Interviewer: An arginine on one of the target's helices sits in the middle of this site, facing the antibody's loops. The target is a VapC9 PIN-like domain-containing protein from Thermocladium, possibly just one domain of it: MGKRYLIKIPLVLFDTSALLLSFREGINLLNRVSEIVDGTYVPVVTRAVLEELDKLARYGSPRMRHSVESIKSIINDNFAVADVGGDADESIMKFSANHKCVVVTCDMELKHKLERMGVEVIYFRKSSRRFESDF

The starting binder is an antibody Fv, with its heavy chain (HC) and light chain (LC) each numbered sequentially: VH: QVQLQESGPGLVEPSGTLSLTCAVSGGSISSRYFWTWVRQTPGTGLEWIGEIASDGSPEYNPSLKSRVTISVDKSKNQFSLKLSSVIAADTAAYYCARIDKRRPYIDYWGQGTLVTVSS VL: DIQMTQSPSSLSASVGDRVSITCRASQNIYNNLNWYQQKPGKAPKLLINAEYQRASGVPSRVSGSGSGTDFTLTISSLQSEDFATYYCQQFYGGQLTFGQGTKVEIK

The two are predicted to dock like this:
């Protein structure tokens, strides 16, 4: 009888920039993240990220509104929502300080802040045109 | 065994530019780490100056940001500090250092080099 | 900007004493705090990380506690090698900030 294995299912937090870029580029982001973390994970957005998406739809082009509607449908079907205070970036920082997680973002400034706190970041590498992790 | 070694002039005139280089040996400048500068004075203790990732992206202490440039040269396995418009308060021991992104503390320090700002 | 206020700035103690050093952050930094020890003429070295794990070679008489804004380093029975300067260092968000240091001197 082999040893029992304890499976830890990671939380993966998505910011607005990653969701928008993946939709615009036709990237299956949920699948790509599964490849990077090597298995099942719980996709998460903060409420502030949802609110940021709503603002982009309200003040953006008709194309942006269609993008946000599609993204929100995917979120409703697949994501947990974390109710954490602050604006979108601040809410991601606060969640990451309180929960072990991976963050998916195209924002290099947010990436540096998260990495400084020891948080793994999955980001879009322009040279390879793919989401990657340096971890 | 990773080693960090500071080099550069130990004396800088007021209004001049402090310029230091950190040579990395026993390991390479890679994306796993932040490459960091810290200084120390007897009166103020340790002060983080800033850091740079291997892709050249820096982050600076806001109090020094207008005068600081940190850069990296992966081909020479070195990173550097320039502090412009120096004043007497910039007299300090300057350390280069490395932060492991996965364990965000300084895991290796250079020996430190004293830089004096005097006329 | 996050300021770290460390107290006391210095203390005098004898071998065998219990000493405590406190560090207060100007805002919630959760547990994002490290402790460093520095002896004269040497670079600082990690003492206790944010998970309260001692660095290699650090004896069990040295421990850290706290979260949020208030943090404490405790040396339960001071030894001759513990006379040094101690720094806390926060790493929440985009900046690294050190406390001003606590010098532990022999009485």
């Amino acid at each position: 009888m082999g040893k029992r294995y304890l499976i830890k299912i990671p939380l993966v937090l998505f910011d607005t920039s990653a969701l928008l870029l993946s939709f615009r580029e036709g990237i299956n982001l949920l699948n790509r993240v599964s490849e990077i973390v090597d298995g099942t994970y719980v996709p998460v957005v903060t409420r502030a990220v949802l609110e940021e998406l709503d603002k982009l739809a309200r003040y953006g082009s008709p194309r942006m509104r269609h993008s946000v509607e599609s993204i929100k449908s995917i979120i409703n079907d697949n994501f947990a929502v974390a109710d954490v205070g602050g604006d979108a970036d601040e809410s991601i920082m606060k969640f990451s300080a309180n929960h072990k997680c991976v963050v998916v973002t195209c924002d290099m400034e947010l990436k540096h802040k998260l990495e400084r706190m020891g948080v793994e970041v999955i980001y879009f590498r322009k040279s390879s045109r793919r989401f990657e992790s340096d971890f | 065994q990773v080693q960090l070694q500071e080099s550069g002039p130990g004396l800088v005139e007021p209004s001049g530019t402090l310029s230091l280089t950190c040579a990395v040996s026993g390991g390479s400048i890679s994306s796993r780490y932040f490459w960091t500068w810290v200084r120390q004075t007897p009166g103020t203790g340790l002060e983080w100056i800033g850091e740079i990732a291997s892709d050249g992206s820096p982050e600076y202490n806001p109090s020094l940001k207008s005068r600081v440039t940190i850069s990296v040269d992966k081909s020479k396995n070195q990173f550097s500090l320039k502090l412009s418009s120096v004043i007497a308060a910039d007299t300090a021991a300057y350390y280069c250092a490395r932060i492991d992104k996965r364990r965000p503390y300084i895991d290796y320090w250079g020996q430190g080099t004293l830089v004096t700002v005097s006329s | 900007d996050i300021q770290m206020t460390q107290s006391p700035s210095s203390l005098s103690a004898s071998v065998g004493d219990r000493v405590s050093i406190t560090c207060r952050a100007s805002q919630n930094i959760y547990n994002n705090l490290n402790w460093y020890q520095q002896k004269p003429g040497k670079a600082p070295k990690l003492l206790i990380n944010a998970e309260y794990q001692r660095a290699s070679g650090v004896p069990s008489r040295v421990s850290g506690s706290g979260s949020g804004t208030d943090f404490t380093l405790t040396i339960s029975s001071l030894q001759s090698e513990d006379f040094a300067t101690y720094y806390c260092q926060q790493f929440y968000g985009g900046q690294l900030t050190f406390g001003q240091g606590t010098k532990v001197e022999i009485k």

What surrounds that arginine?

Designer: It is target R116, and it forms salt bridges with HC E51 and E59 while HC F34 and LC L96 rest against it. Next door, target M117 meets HC P104, LC F91 and LC Y92. These structures, like every shift in binding we discuss, come from computation, and no measurement confirms them. Each mutant is compared with the parent sequence, meaning the best design so far.

Interviewer: What does HC E51W, in CDR-H2, do?

Designer: It ranks far lower. The glutamate pairs with target R116, whereas the tryptophan mutant has no reliably predicted binding mode. Losing the negative charge is a likely cause, and the bulky ring may add to the trouble.

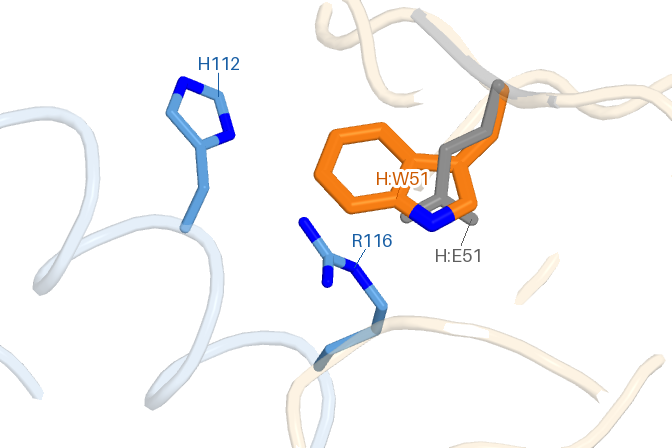
HC E51W overlaid on the parent's pose near target H112 and R116, with the old side chain gray, the new one orange and target residues blue. These views use one predicted model apiece and draw its polar contacts as dashes; the text goes by what most predictions agree on, which may be fewer bonds.

Interviewer: How about HC S31M together with HC F34L, both in CDR-H1?

Designer: That mutant ranks lower. Methionine lies against target D134, which serine only grazes. But leucine gives up the phenylalanine's packing on target E115 and keeps just a faint touch on R116. I suspect the lost ring, though the swaps aren't tested separately.

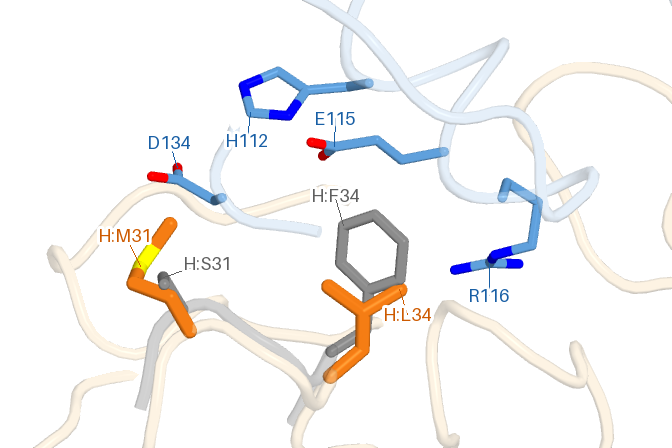
HC S31M and F34L with target H112, E115, R116 and D134.

Interviewer: And HC E51G?

Designer: Far lower, again without a dependable model of the complex. Glycine cannot crowd anything, yet it fares as badly as tryptophan. Both remove the carboxylate that pairs with target R116, so that salt bridge is the likeliest common factor.

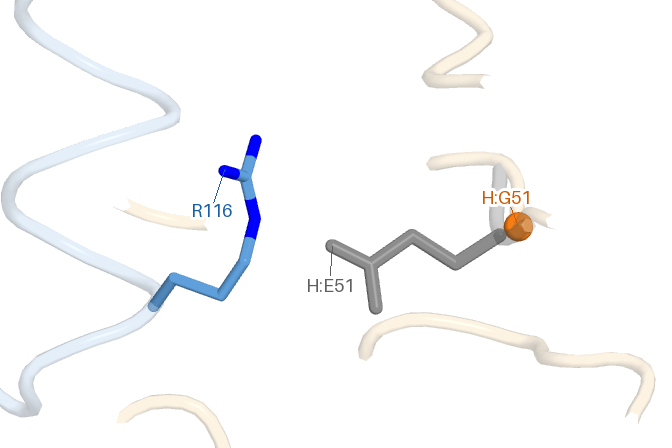
HC E51G overlaid on the parent's pose beside target R116.

Interviewer: In CDR-H3, what comes of HC R102Y?

Designer: The mutant ranks far below the parent sequence. The arginine lies against target F135, the last residue of the chain, and a guanidinium group suits an aromatic face. Tyrosine might seem a fair partner too, but its placement is too uncertain to show what goes wrong.

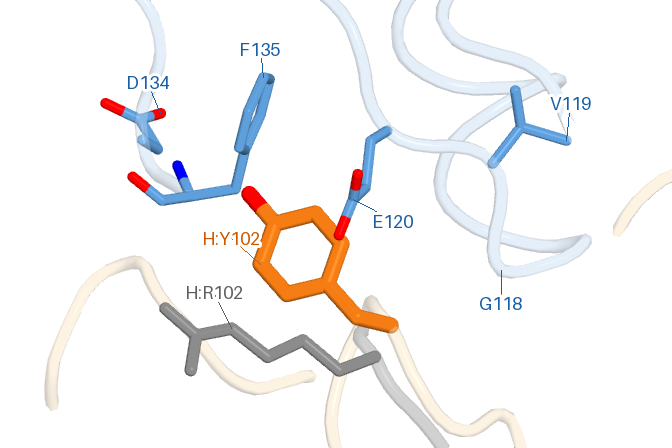
HC R102Y with target G118, V119, E120, D134 and F135.

Interviewer: What about HC P104L, in the same loop?

Designer: It also ranks much lower. Proline fits against target M117 and G118, where the helix ends, and with leucine no convincing arrangement emerges. Proline restricts its own backbone, so it may be holding the loop in shape.

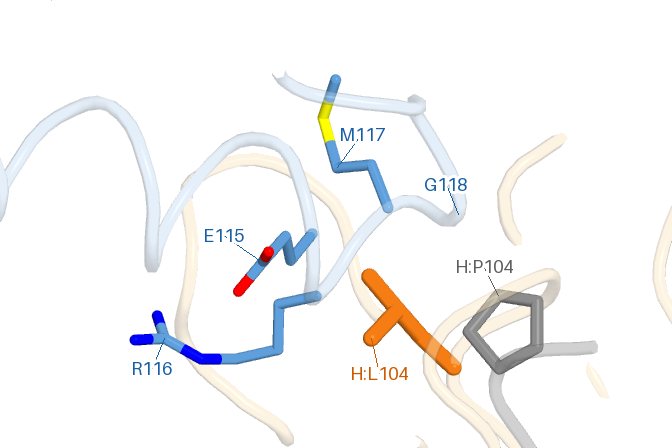
HC P104L overlaid on the parent's pose near target E115, R116, M117 and G118.

Interviewer: How does HC S31K fare, combined with LC F91Y in CDR-L3?

Designer: The pair ranks higher and becomes the parent sequence. Lysine reaches target D134 and forms a salt bridge where serine hardly makes contact. The tyrosine sits on target M117 as phenylalanine does, and HC K101 picks up packing on target F135. The new charge pair is an appealing explanation, but this mutant alone cannot divide the credit.

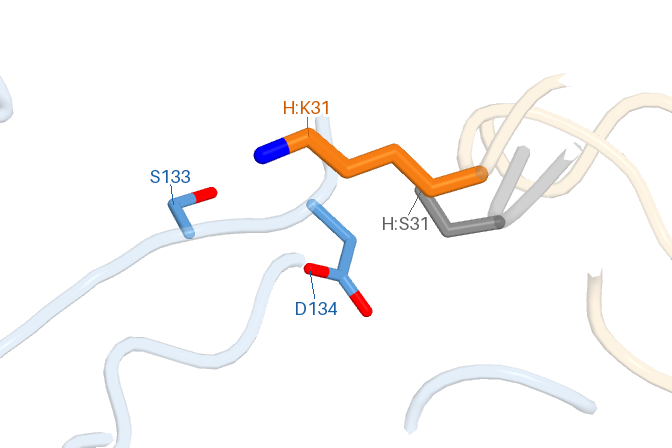
HC S31K with target S133 and D134.

Interviewer: What happens with HC S57Y, in CDR-H2?

Designer: It ranks higher, so it is carried forward too. The serine touches target H112 in the starting design but has no consistent partner in the current parent sequence. Tyrosine extends to target E109 and H112, and its broad ring probably covers helix surface that serine is too short to hold.

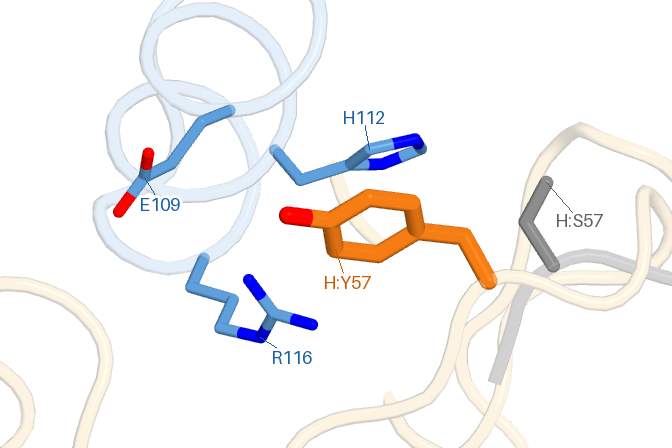
HC S57Y with target E109, H112 and R116.

Interviewer: And LC Y91W?

Designer: That one ranks far lower. Both rings rest on target M117, so the contacts don't explain the drop. The larger indole may be hard to accommodate among the neighbouring loops.

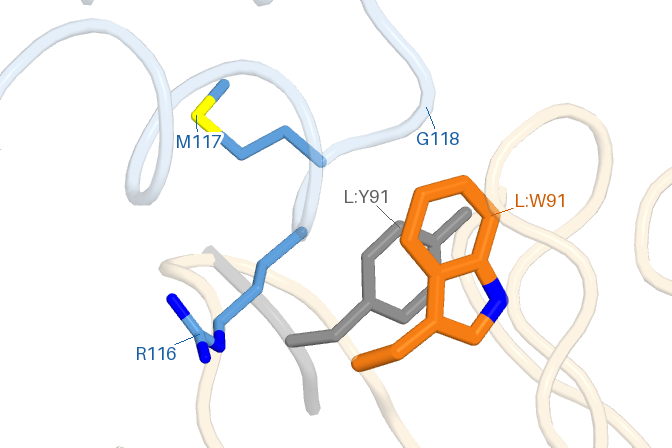
LC Y91W with target R116, M117 and G118.

Interviewer: Where does HC K101N land?

Designer: Far lower than the parent sequence. The lysine, although close to the like charge of target K111, forms salt bridges with target E115 and D134 and lies against F135. Asparagine, shorter and neutral, keeps only packing on E115, and HC R102 loses F135 as well. The lysine's charge and reach seem to help secure the target's tail.

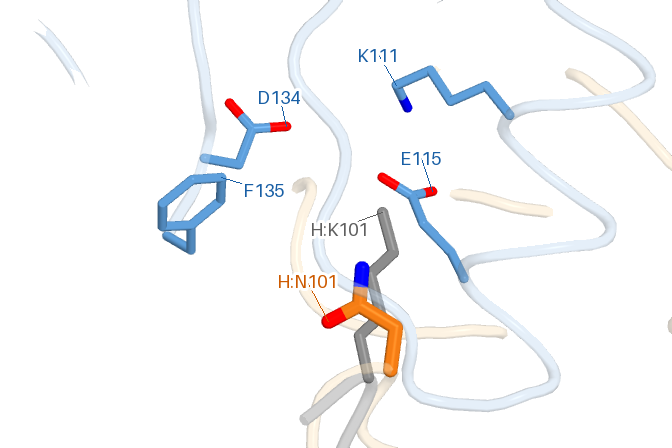
HC K101N with target K111, E115, D134 and F135.

Interviewer: What does HC P104I give?

Designer: A lower rank, though the fall is smaller than with leucine. Isoleucine keeps the proline's contacts with target M117 and G118 and adds R116, but the salt bridge from HC K101 to target D134 disappears. Both replacements fit the idea that proline sets the loop's shape, which extra hydrophobic bulk cannot make up for.

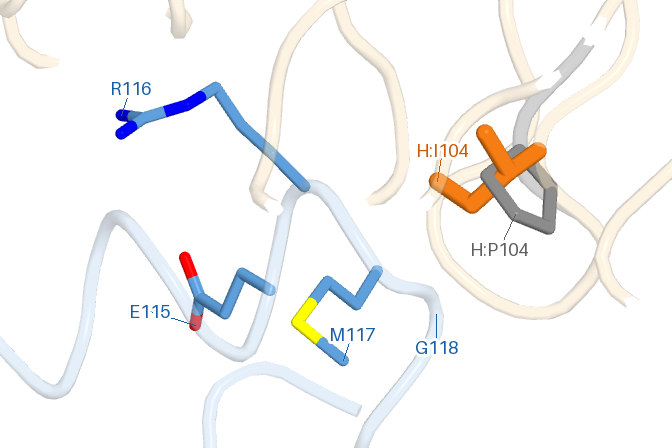
HC P104I with target E115, R116, M117 and G118.

Interviewer: Take HC F34M together with LC G94R, in CDR-L3.

Designer: The combination ranks far lower. Glycine only brushes target K113 and R116, while arginine gains a salt bridge to target E109 and a backbone hydrogen bond to R116. Methionine, however, loses the phenylalanine's hold on target E115 and R116 and just skims H112. Both mutants lacking HC F34 rank lower, which suggests the ring matters, but each carries another swap. Here, replacing a flexible glycine with a positive residue near basic target side chains could also cost something.

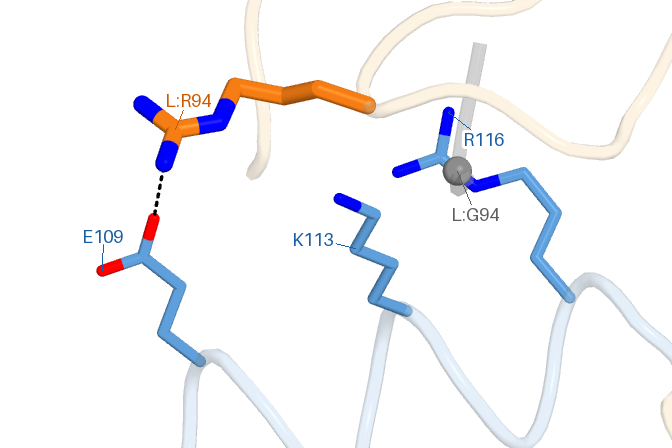
LC G94R with target E109, K113 and R116.

Interviewer: What if LC Y91F restores the original residue?

Designer: It ranks about the same, and the parent sequence keeps tyrosine. Either ring lies on target M117, so the hydroxyl appears to add little. That points to HC S31K as the probable source of the earlier paired gain.

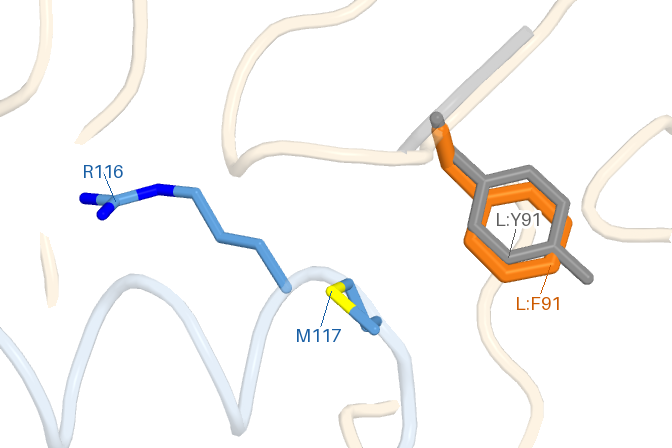
LC Y91F with target R116 and M117.

Interviewer: And LC Y91L?

Designer: Roughly level again, so tyrosine stays. Leucine trades the packing on target M117 for glancing contact with R116 and M117. Meanwhile LC N32 settles onto M117, HC P104 onto R116, and HC K31 gains a salt bridge with target E132. These shifts may compensate. The position seems to accept a smaller side chain more readily than a larger one.

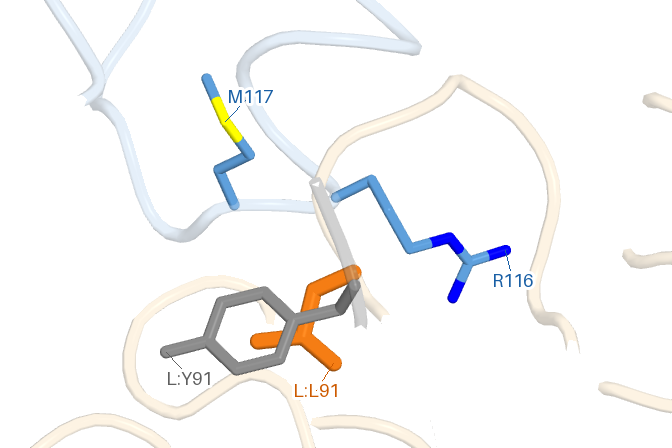
LC Y91L with target R116 and M117.

Interviewer: How does LC N32L do, in CDR-L1?

Designer: It ranks higher and is kept. Asparagine is only loosely in touch with target A97 and M117, whereas leucine sits firmly against M117. A nonpolar side chain plausibly suits methionine better than a polar amide does.

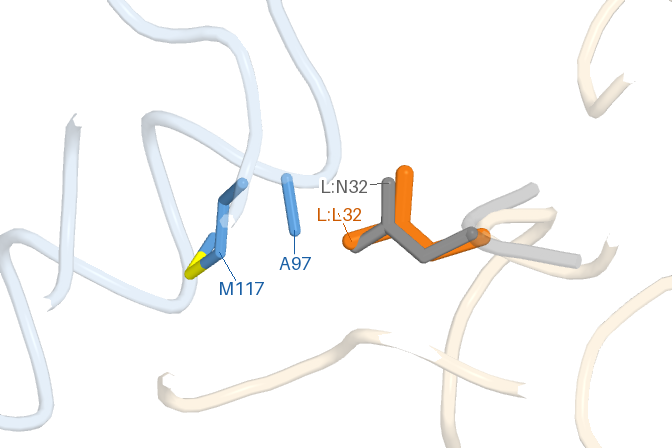
LC N32L with target A97 and M117.

Interviewer: Which design is best overall?

Designer: The one carrying HC S31K, HC S57Y, LC F91Y and LC N32L. It ranks far higher than the start, and its interface is predicted with confidence. Its sequence is: VH: QVQLQESGPGLVEPSGTLSLTCAVSGGSISKRYFWTWVRQTPGTGLEWIGEIASDGYPEYNPSLKSRVTISVDKSKNQFSLKLSSVIAADTAAYYCARIDKRRPYIDYWGQGTLVTVSS VL: DIQMTQSPSSLSASVGDRVSITCRASQNIYNLLNWYQQKPGKAPKLLINAEYQRASGVPSRVSGSGSGTDFTLTISSLQSEDFATYYCQQYYGGQLTFGQGTKVEIK

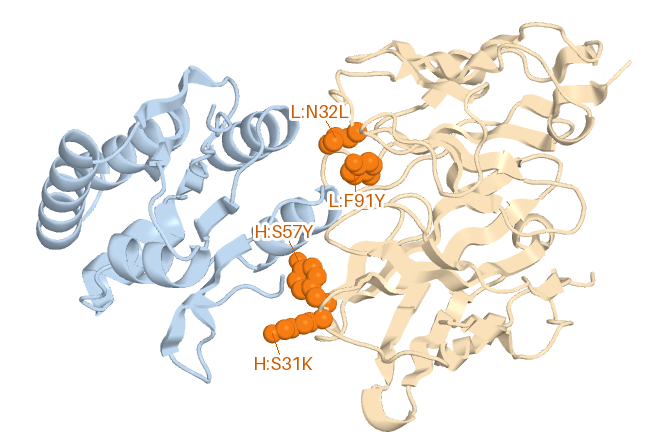
The whole final complex, with the target pale blue, the binder pale orange and side chains that differ from the start as orange spheres.

Interviewer: So what does this target want from a binder?

Designer: The predictions favor an acid at HC 51 to pair with target R116, with HC E59 alongside and probably an aromatic ring at HC 34 against E115 and R116. They favor long, positive side chains toward target E115 and the tail: HC K101 for E115, HC K31 for D134 and HC R102 for F135. The two lysines are accommodated even with target K111 and R125 nearby.

Around target M117, they favor nonpolar packing from HC P104, LC L32 and a moderately sized residue at LC 91. LC Y92 and Y30, never varied here, extend that patch toward target A97. Tyrosine at HC 57 covers target H112, which also hydrogen-bonds to HC D55 in the final model.

They argue against removing the charge at HC 51 or 101, putting tyrosine at HC 102, replacing the proline at HC 104, or placing tryptophan at LC 91. The predicted gains come where a residue hardly reaches the target and a replacement matches the surface opposite it, while the established contacts stay in place.